How do you grip a run of strands where flat tyrosine rings and greasy side chains lie beside charged groups? A binder has to cover the nonpolar surface while finding partners for the polar atoms it buries. That is the problem posed by our target, a YD repeat-containing protein from Winogradskyella epiphytica, and we approach it with a nanobody. Nothing here is measured at the bench: structures and binding effects alike are computational predictions.

Here is the target: MLDRYTATYDGNGNITQLIDEEYINGNWELYGKDVYSYDANNRIIKTEYQIWNGSAWISDGLITYTIDANGNKTLFDRNL

And here is the starting nanobody: EVQLVESGGGLVQAGGSLRLSCVASGIKYPSRMMAWYRQPPGNERDWVATIIVDLTTYADSVKGRFTVSRDNAKNTLYLQMNSLEPEDTATYYCWDEFGSIWGQGTLVTVSS

The predicted pose of the binder on its target:
């Protein structure tokens, strides 16, 4: 396994952030980050994907979930 | 379009167990996040459990009783439900980060 993951949680037990690191030449290096947002009912409403460029996290994609009157998700997006 | 098909629900006595399955199809990109939700009769859909890669989290009401897992080769998400209580009665729905439509769900009825 060349990757490892570290999670951050909110007070309700939801995962809000996932850091992805790759093992390169004997060292773990930053690679990617997922950021998750939730509504007051712990339902996922947004996922933001970010990539490490060597000095900063930059956006690599975004999904926003819109819930219609029947409870279905009606929107997504991958990259900006 | 991602399609989700839940199965494994049924009628079970309190203290019993069930294993739910969700088969996902139409996936264009590997999903890191999948989840289970449930909708009790006459109520809103509530979060139950999430799996991100191999990390799992659970609603407080199900911690220690439910276990989420998945088989990526089969595109299948599982929910093992143990020590079931009447309050677990609900239609259970699978969720995928790239899916836009809920499946039909699978009904779990727990009798006392």
């Amino acid at each position: 396994m060349l990757d490892r993951y570290t999670a951050t949680y909110d007070g309700n037990g939801n995962i809000t952030q996932l850091i992805d690191e790759e093992y390169i030449n004997g060292n773990w290096e930053l690679y990617g980050k997922d950021v998750y947002s939730y509504d007051a009912n712990n339902r996922i409403i947004k996922t933001e994907y970010q990539i490490w460029n060597g000095s900063a996290w930059i956006s690599d994609g975004l999904i926003t979930y819109t819930i219609d009157a029947n409870g279905n998700k009606t929107l997504f997006d991958r990259n900006l | 379009e991602v399609q989700l098909v839940e199965s494994g629900g049924g009628l079970v006595q309190a203290g019993g167990s069930l294993r739910l399955s969700c088969v996902a199809s139409g996936i264009k990109y590997p999903s890191r996040m999948m989840a289970w939700y449930r909708q009790p009769p006459g109520n809103e859909r509530d979060w139950v459990a999430t799996i991100i890669v191999d990390l799992t989290t659970y609603a407080d009401s199900v911690k220690g009783r439910f276990t989420v897992s998945r088989d990526n080769a089969k595109n299948t998400l599982y929910l093992q439900m143990n020590s079931l209580e009447p309050e677990d009665t609900a239609t259970y729905y699978c969720w995928d980060e790239f899916g836009s439509i809920w499946g039909q769900g699978t009904l779990v009825t727990v009798s006392s």

Numbering runs sequentially along each chain, with no antibody scheme. At the outset, the nanobody's CDR1 reaches the target's Asp34 and Tyr36, CDR2 covers the patch around Ile15 and Leu18, and CDR3 runs past Tyr65 and Lys73. Every mutation is in the nanobody, and each mutant is built on the best design so far, which we call the baseline.

## Mutant 1

We begin with lysine in place of Arg32 in CDR1 and tyrosine in place of Ile52 in CDR2. Predicted binding declines. Arg32 forms a salt bridge with the target's Asp34, while Ile52 nestles against its Ile15, Leu18 and Tyr36. The mutant cannot be placed reliably, so we can only infer that lysine's shorter reach or tyrosine's bulk spoils the fit. We keep the starting design.

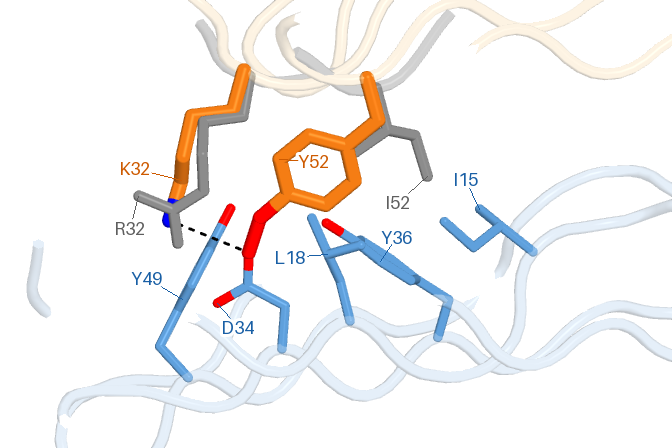
Lys32 and Tyr52 near the target's Asp34, Ile15, Leu18 and Tyr36, with old side chains gray, new ones orange and target residues blue. Throughout, dashed lines are the polar contacts of just the one model drawn; the description keeps to bonds found in a majority of the models.

## Mutant 2

Against that baseline, tryptophan in place of Ile52 and leucine in place of Glu97 lower predicted affinity sharply. Glu97, in CDR3, hydrogen bonds to the target's Tyr49 and has a backbone bond to its Tyr65. Leucine has no side-chain atoms for such bonding, and tryptophan may crowd isoleucine's niche. No dependable pose emerges to tell us which matters.

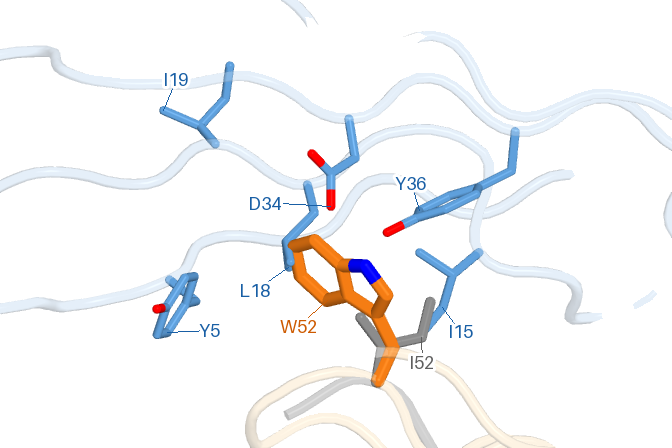
Trp52, laid onto the earlier pose, near the target's Ile15, Leu18 and Tyr36.

## Mutant 3

Engineered into CDR3, glycine in place of Phe98 and histidine in place of Ser100 greatly loosen modelled binding. Phe98 rests against the target's Ile63, and Ser100 just grazes its Lys73 and Thr74. The new arrangement is uncertain, but glycine gives up a nonpolar ring and makes the loop more flexible, while histidine needs extra room.

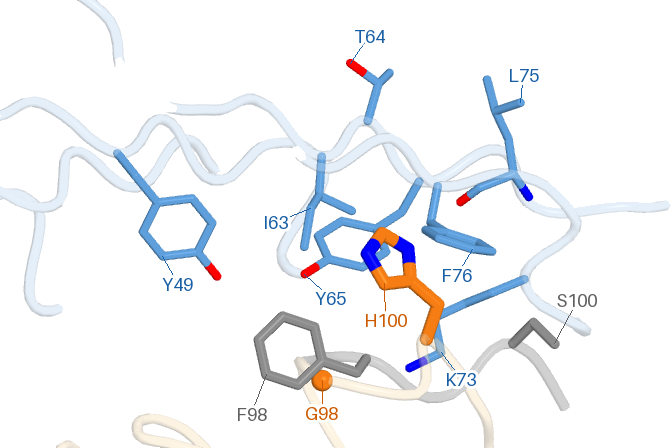
Gly98 and His100, laid onto the earlier pose, near the target's Ile63, Tyr65 and Lys73.

## Mutant 4

What do leucine in place of Met33 and arginine in place of Ile52 do to predicted binding? They weaken it severely, leaving no trustworthy pose. Met33, in CDR1, lies against the target's Tyr36 and Ile44. Leucine keeps that greasy character, though with a branch. Arginine brings a charge to a nonpolar contact, making it the likelier suspect.

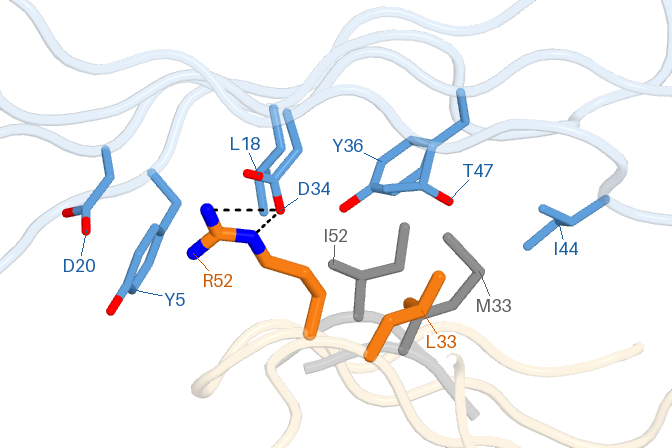
Leu33 and Arg52 near the target's Leu18, Tyr36 and Ile44.

## Mutant 5

The mutant with histidine in place of Tyr29 and isoleucine in place of Arg32, both in CDR1, shows greatly reduced binding in the model. Tyr29 has no lasting contact to lose, but isoleucine cannot reproduce the salt bridge to the target's Asp34. That is a plausible cause, although we have no firm pose to inspect.

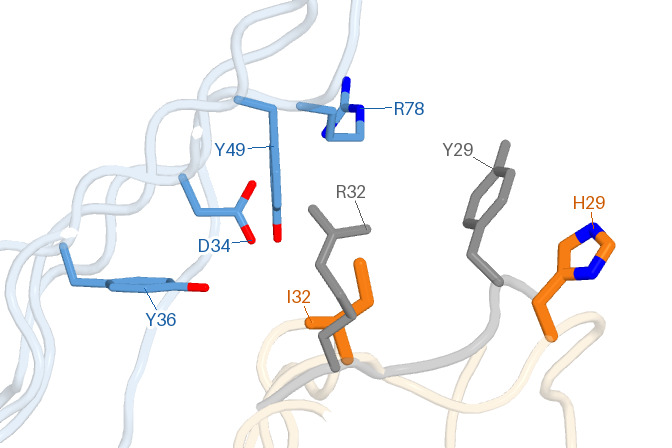
His29 and Ile32 with the target's Asp34, Tyr36 and Tyr49.

## Mutant 6

With leucine in place of Tyr29 and alanine in place of Ser100, we have a predicted binder about as good as the baseline. Position 29 still makes no steady contact. Alanine settles against the target's Phe76, where serine only skims Lys73 and Thr74. Both changes seem tolerated, but with no gain, the starting design stays.

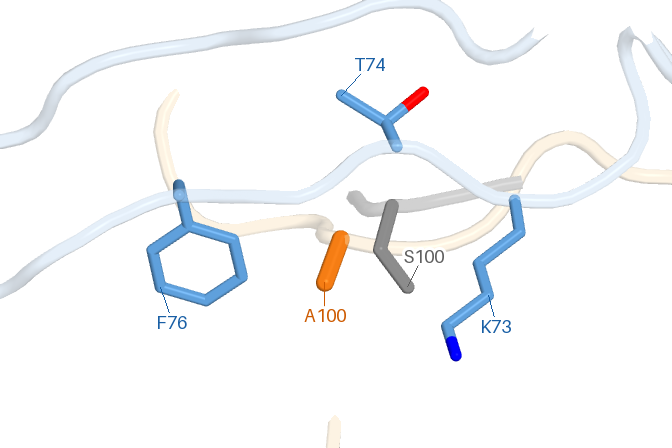
Ala100 beside the target's Lys73, Thr74 and Phe76.

## Mutant 7

Next come proline in place of Ile52 and, in CDR3, leucine in place of Ile101. The predicted outcome is a steep decline, with the placement unresolved. Ile101 hardly reaches the target's Lys73, and leucine is a conservative swap. Proline, however, constrains the backbone and removes its amide hydrogen, so it may distort CDR2 where it meets the target.

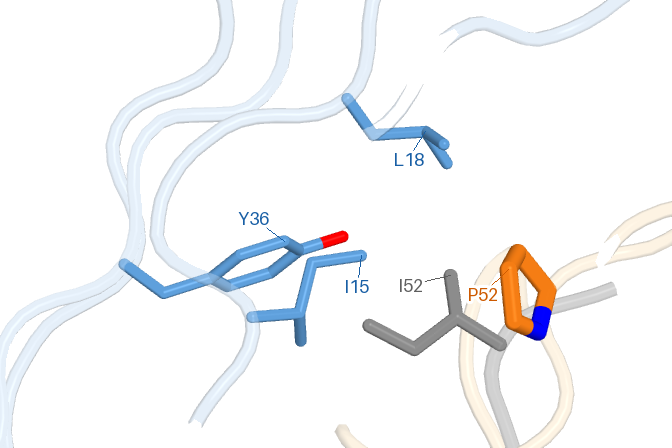
Pro52 near the target's Ile15, Leu18 and Tyr36.

## Mutant 8

Relative to the baseline, phenylalanine in place of Leu55 and glycine in place of Ser100 raise predicted affinity substantially. Leu55, in CDR2, only brushes the target's Tyr5, Ala7, Ile15 and Leu18. Phenylalanine sits firmly against them all, while Gly100 makes just glancing contact with the target's Thr74 and Phe76. A broad ring filling out a nonpolar patch is the natural inference, though the mutations arrive together. Both enter the new baseline.

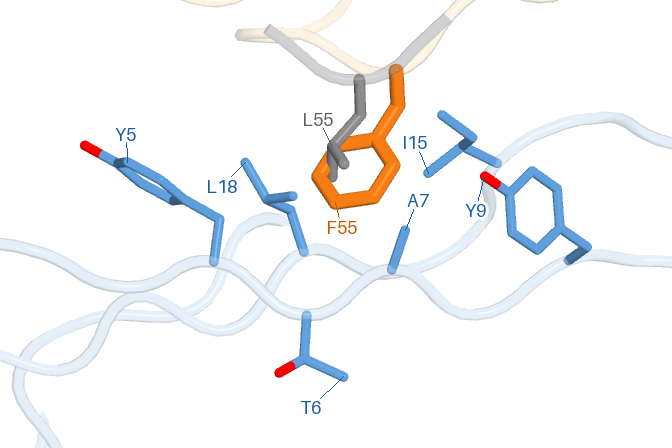
Phe55 among the target's Tyr5, Ala7, Ile15 and Leu18.

## Mutant 9

Introduced together, phenylalanine in place of Met33 and serine in place of Gly100 tighten modelled binding. Phe33 keeps methionine's partners, the target's Tyr36 and Ile44. The restored serine now leans on the target's Leu75, and the nanobody's Phe55 extends its contact to Thr6. The pair may seat the loops more snugly, and we carry both forward.

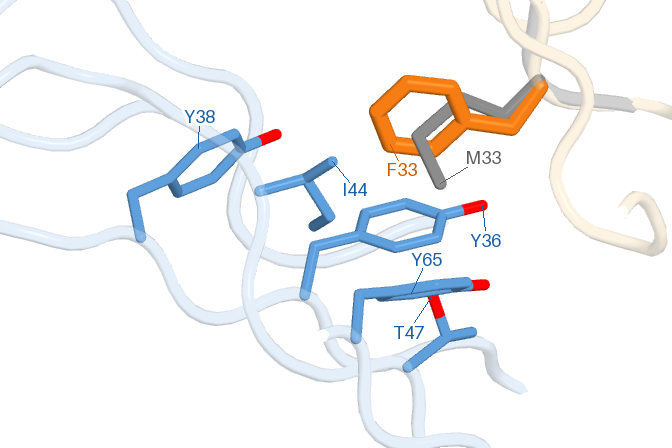
Phe33 beside the target's Tyr36 and Ile44.

## Mutant 10

Within CDR2, what methionine in place of Ile52 and phenylalanine in place of Val53 do to predicted binding is weaken it drastically. Val53 touches the target's Tyr5, near the patch that Ile52 covers. Both replacements are nonpolar, yet no convincing pose results. Perhaps this surface needs the compact, branched shapes as well as their greasiness. The baseline stands.

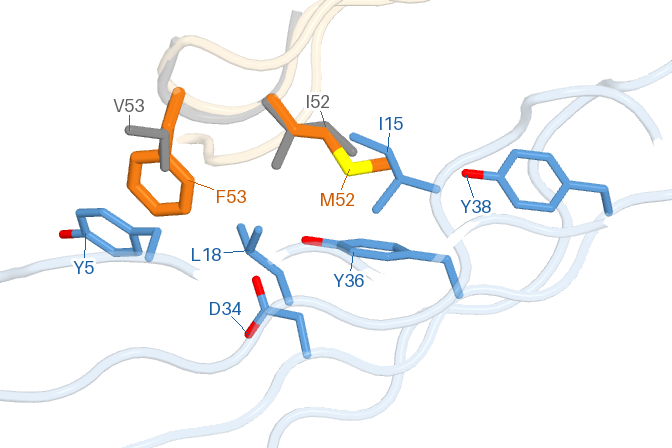
Met52 and Phe53 near the target's Tyr5, Ile15, Leu18 and Tyr36.

## Mutant 11

The mutant carrying methionine in place of Phe33 and, in CDR3, histidine in place of Gly99 shows improved predicted binding. Met33 again meets the target's Tyr36 and Ile44. Gly99 skims the target's Leu75, and histidine merely skims Arg78, so these contacts explain little.

The larger changes are elsewhere. In the nanobody's framework, Tyr37 gains a hydrogen bond to the target's Lys73, and Glu44 and Arg45 engage its Asn70. The nanobody's Glu97 loses its bond to Tyr49 but escapes the like charge of Asp34, while its Trp95 leaves Ile44. The benefit may come from this resettling. This becomes our baseline.

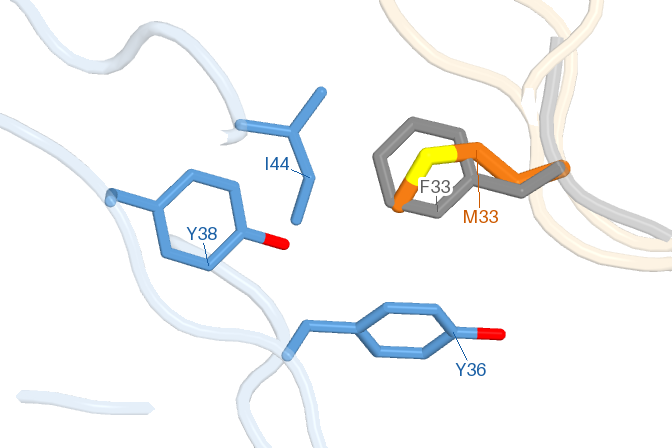
Met33 with the target's Tyr36, Tyr38 and Ile44.

## Mutant 12

With phenylalanine in place of Arg32 and tyrosine in place of His99, we get a far worse predicted binder. Phe32 trades the salt bridge for nonpolar contact with the target's Tyr5 and Leu18, while Tyr99, like histidine, scarcely reaches Arg78. The nanobody's Glu97 shifts its side-chain bond from Tyr65 to Tyr49, and its Phe98 slips off Tyr49. The new greasy contact apparently cannot repay these losses.

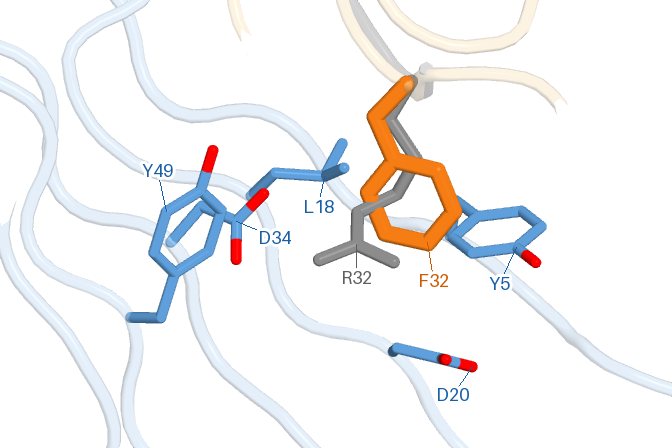
Phe32 near the target's Tyr5, Leu18 and Asp34.

## Mutant 13

Now we put glycine in place of Arg32 and leucine in place of Phe55. Computed binding falls steeply, and the pose becomes unreliable. Glycine has nothing to offer the target's Asp34, and leucine presents less surface to the patch around Tyr5, Ala7 and Ile15. Either loss could contribute.

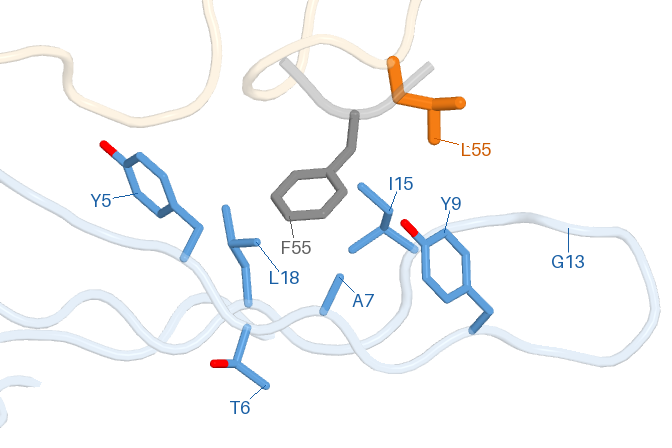
Leu55 near the target's Tyr5, Ala7, Ile15 and Leu18.

## Mutant 14

Compared with the baseline, tryptophan in place of Ile52 and asparagine in place of Phe98 cut predicted affinity heavily. Phe98 by now lies against the target's Tyr49 and Leu80, with a backbone hydrogen bond to Arg78. Small, polar asparagine would cover that surface poorly, and tryptophan may again be too large. With no secure pose, both remain inferences.

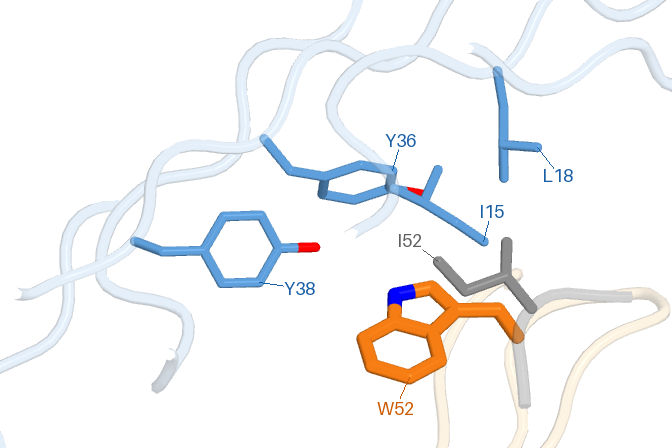
Trp52 near the target's Ile15, Leu18 and Tyr36.

## Mutant 15

Built into the baseline, phenylalanine in place of Met33 and leucine in place of Ser100 loosen modelled binding considerably. Ser100 now hydrogen bonds to the target's Tyr65 and Arg78. Leucine touches Tyr65 and Phe76 but loses those bonds, and the nanobody's Ile52, Glu97 and Phe98 each give up some contact. Phe33 keeps the usual partners and appears in an earlier improvement, so suspicion falls mainly on leucine.

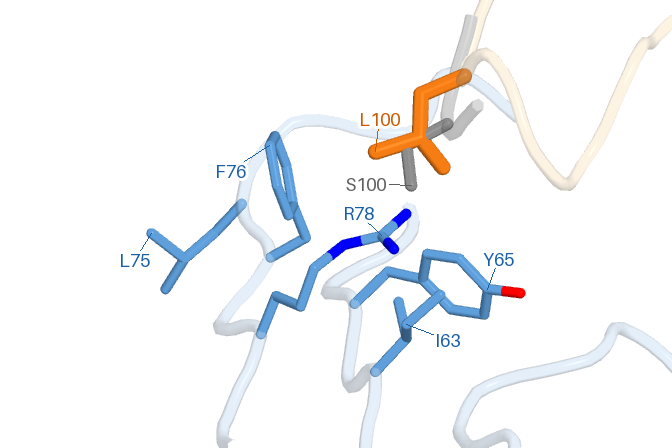
Leu100 among the target's Tyr65, Phe76 and Arg78.

## Mutant 16

Take isoleucine in place of Thr57 and lysine in place of Glu97. Their predicted effect is to weaken binding greatly. Thr57, in CDR2, touches the target's Ile15, which ought to suit isoleucine. Glu97 now hydrogen bonds to the target's Thr47 and Tyr65, and lysine replaces its acceptor with a positively charged donor. That may undo the network, but the model settles on no clear pose.

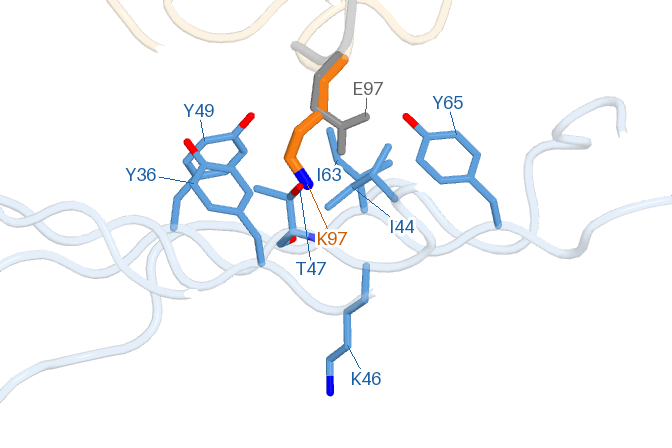
Lys97, laid onto the earlier pose, near the target's Ile44, Thr47 and Tyr65.

## Mutant 17

The mutant with histidine in place of Arg32 and tyrosine in place of Phe98 shows reduced predicted binding. His32 replaces the salt bridge with hydrogen bonds to the target's Asp20 and Asp34, and Tyr98 bonds to Asp60 while leaving Leu80 and Arg78. That sounds promising, but the whole pose shifts, and the nanobody's Tyr37, Glu44 and Arg45 lose their hold on the target's Arg43. The local gains seem to cost more elsewhere.

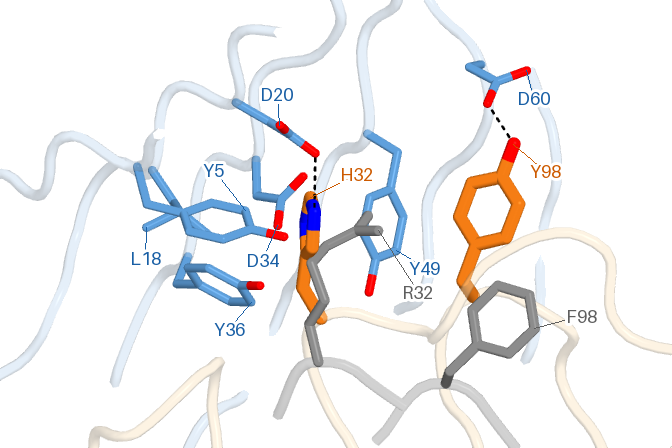
His32 and Tyr98 with the target's Asp20, Asp34, Tyr49 and Asp60.

## Mutant 18

With valine in place of Arg32 and isoleucine in place of Phe98, we have a much worse predicted binder than the baseline. Valine cannot pair with the target's Asp34, and isoleucine lacks a flat ring to lay against its Tyr49. The pose is too uncertain to separate these explanations.

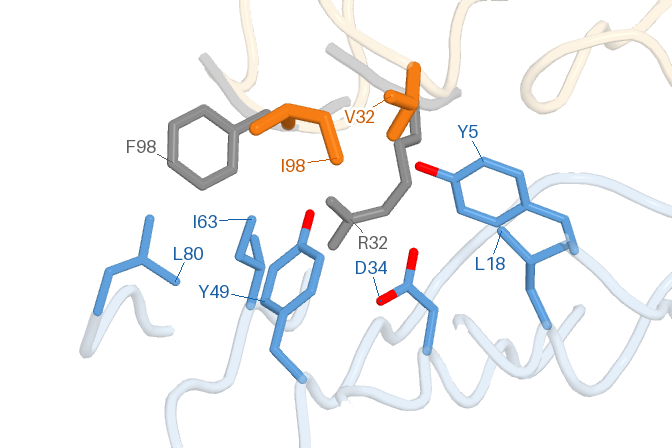
Val32 and Ile98, laid onto the earlier pose, near the target's Asp34, Tyr49 and Leu80.

## What this target wants

The best design is mutant 11, with a confidently modelled interface and far better predicted binding than the start: EVQLVESGGGLVQAGGSLRLSCVASGIKYPSRMMAWYRQPPGNERDWVATIIVDFTTYADSVKGRFTVSRDNAKNTLYLQMNSLEPEDTATYYCWDEFHSIWGQGTLVTVSS

Only Phe55 and His99 differ from the starting nanobody, since positions 33 and 100 return to their original residues.

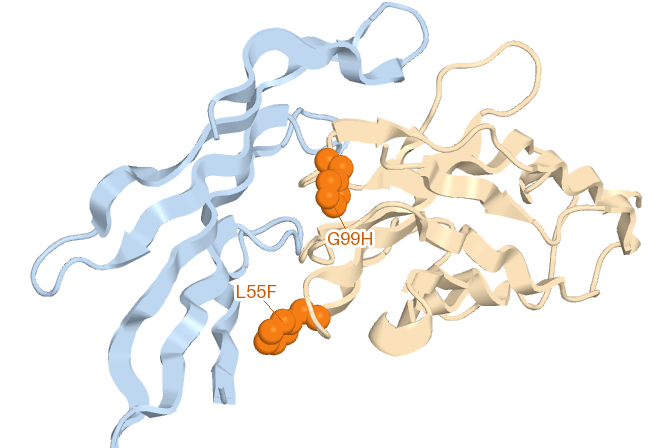
The final complex, with the target pale blue, the nanobody pale orange and the side chains that differ from the start as orange spheres.

Because mutations come in pairs, individual preferences are inferences. In the nanobody's CDR2, the predictions favor a broad nonpolar ring at 55 over the target's Tyr5, Ala7, Ile15 and Leu18, supported by compact Ile52 and Val53. In CDR1, they favor arginine at 32 opposite the target's Asp34, and methionine or phenylalanine at 33 against its Tyr36 and Ile44.

In CDR3, they favor glutamate at 97, bonding to the target's Thr47 and Tyr65, phenylalanine at 98, and a small residue at 100, where serine can hydrogen bond. His99 belongs to the best design, though its role is unclear. The framework also carries the interface, around the target's Arg43, Asn70 and Lys73.

The predictions argue against replacing the nanobody's Ile52 or Arg32, even with similar residues, and against removing the acid at 97, altering the ring at 98 or adding bulk at 100. Above all, they favor filling out a loose nonpolar contact while keeping the polar partnerships around it.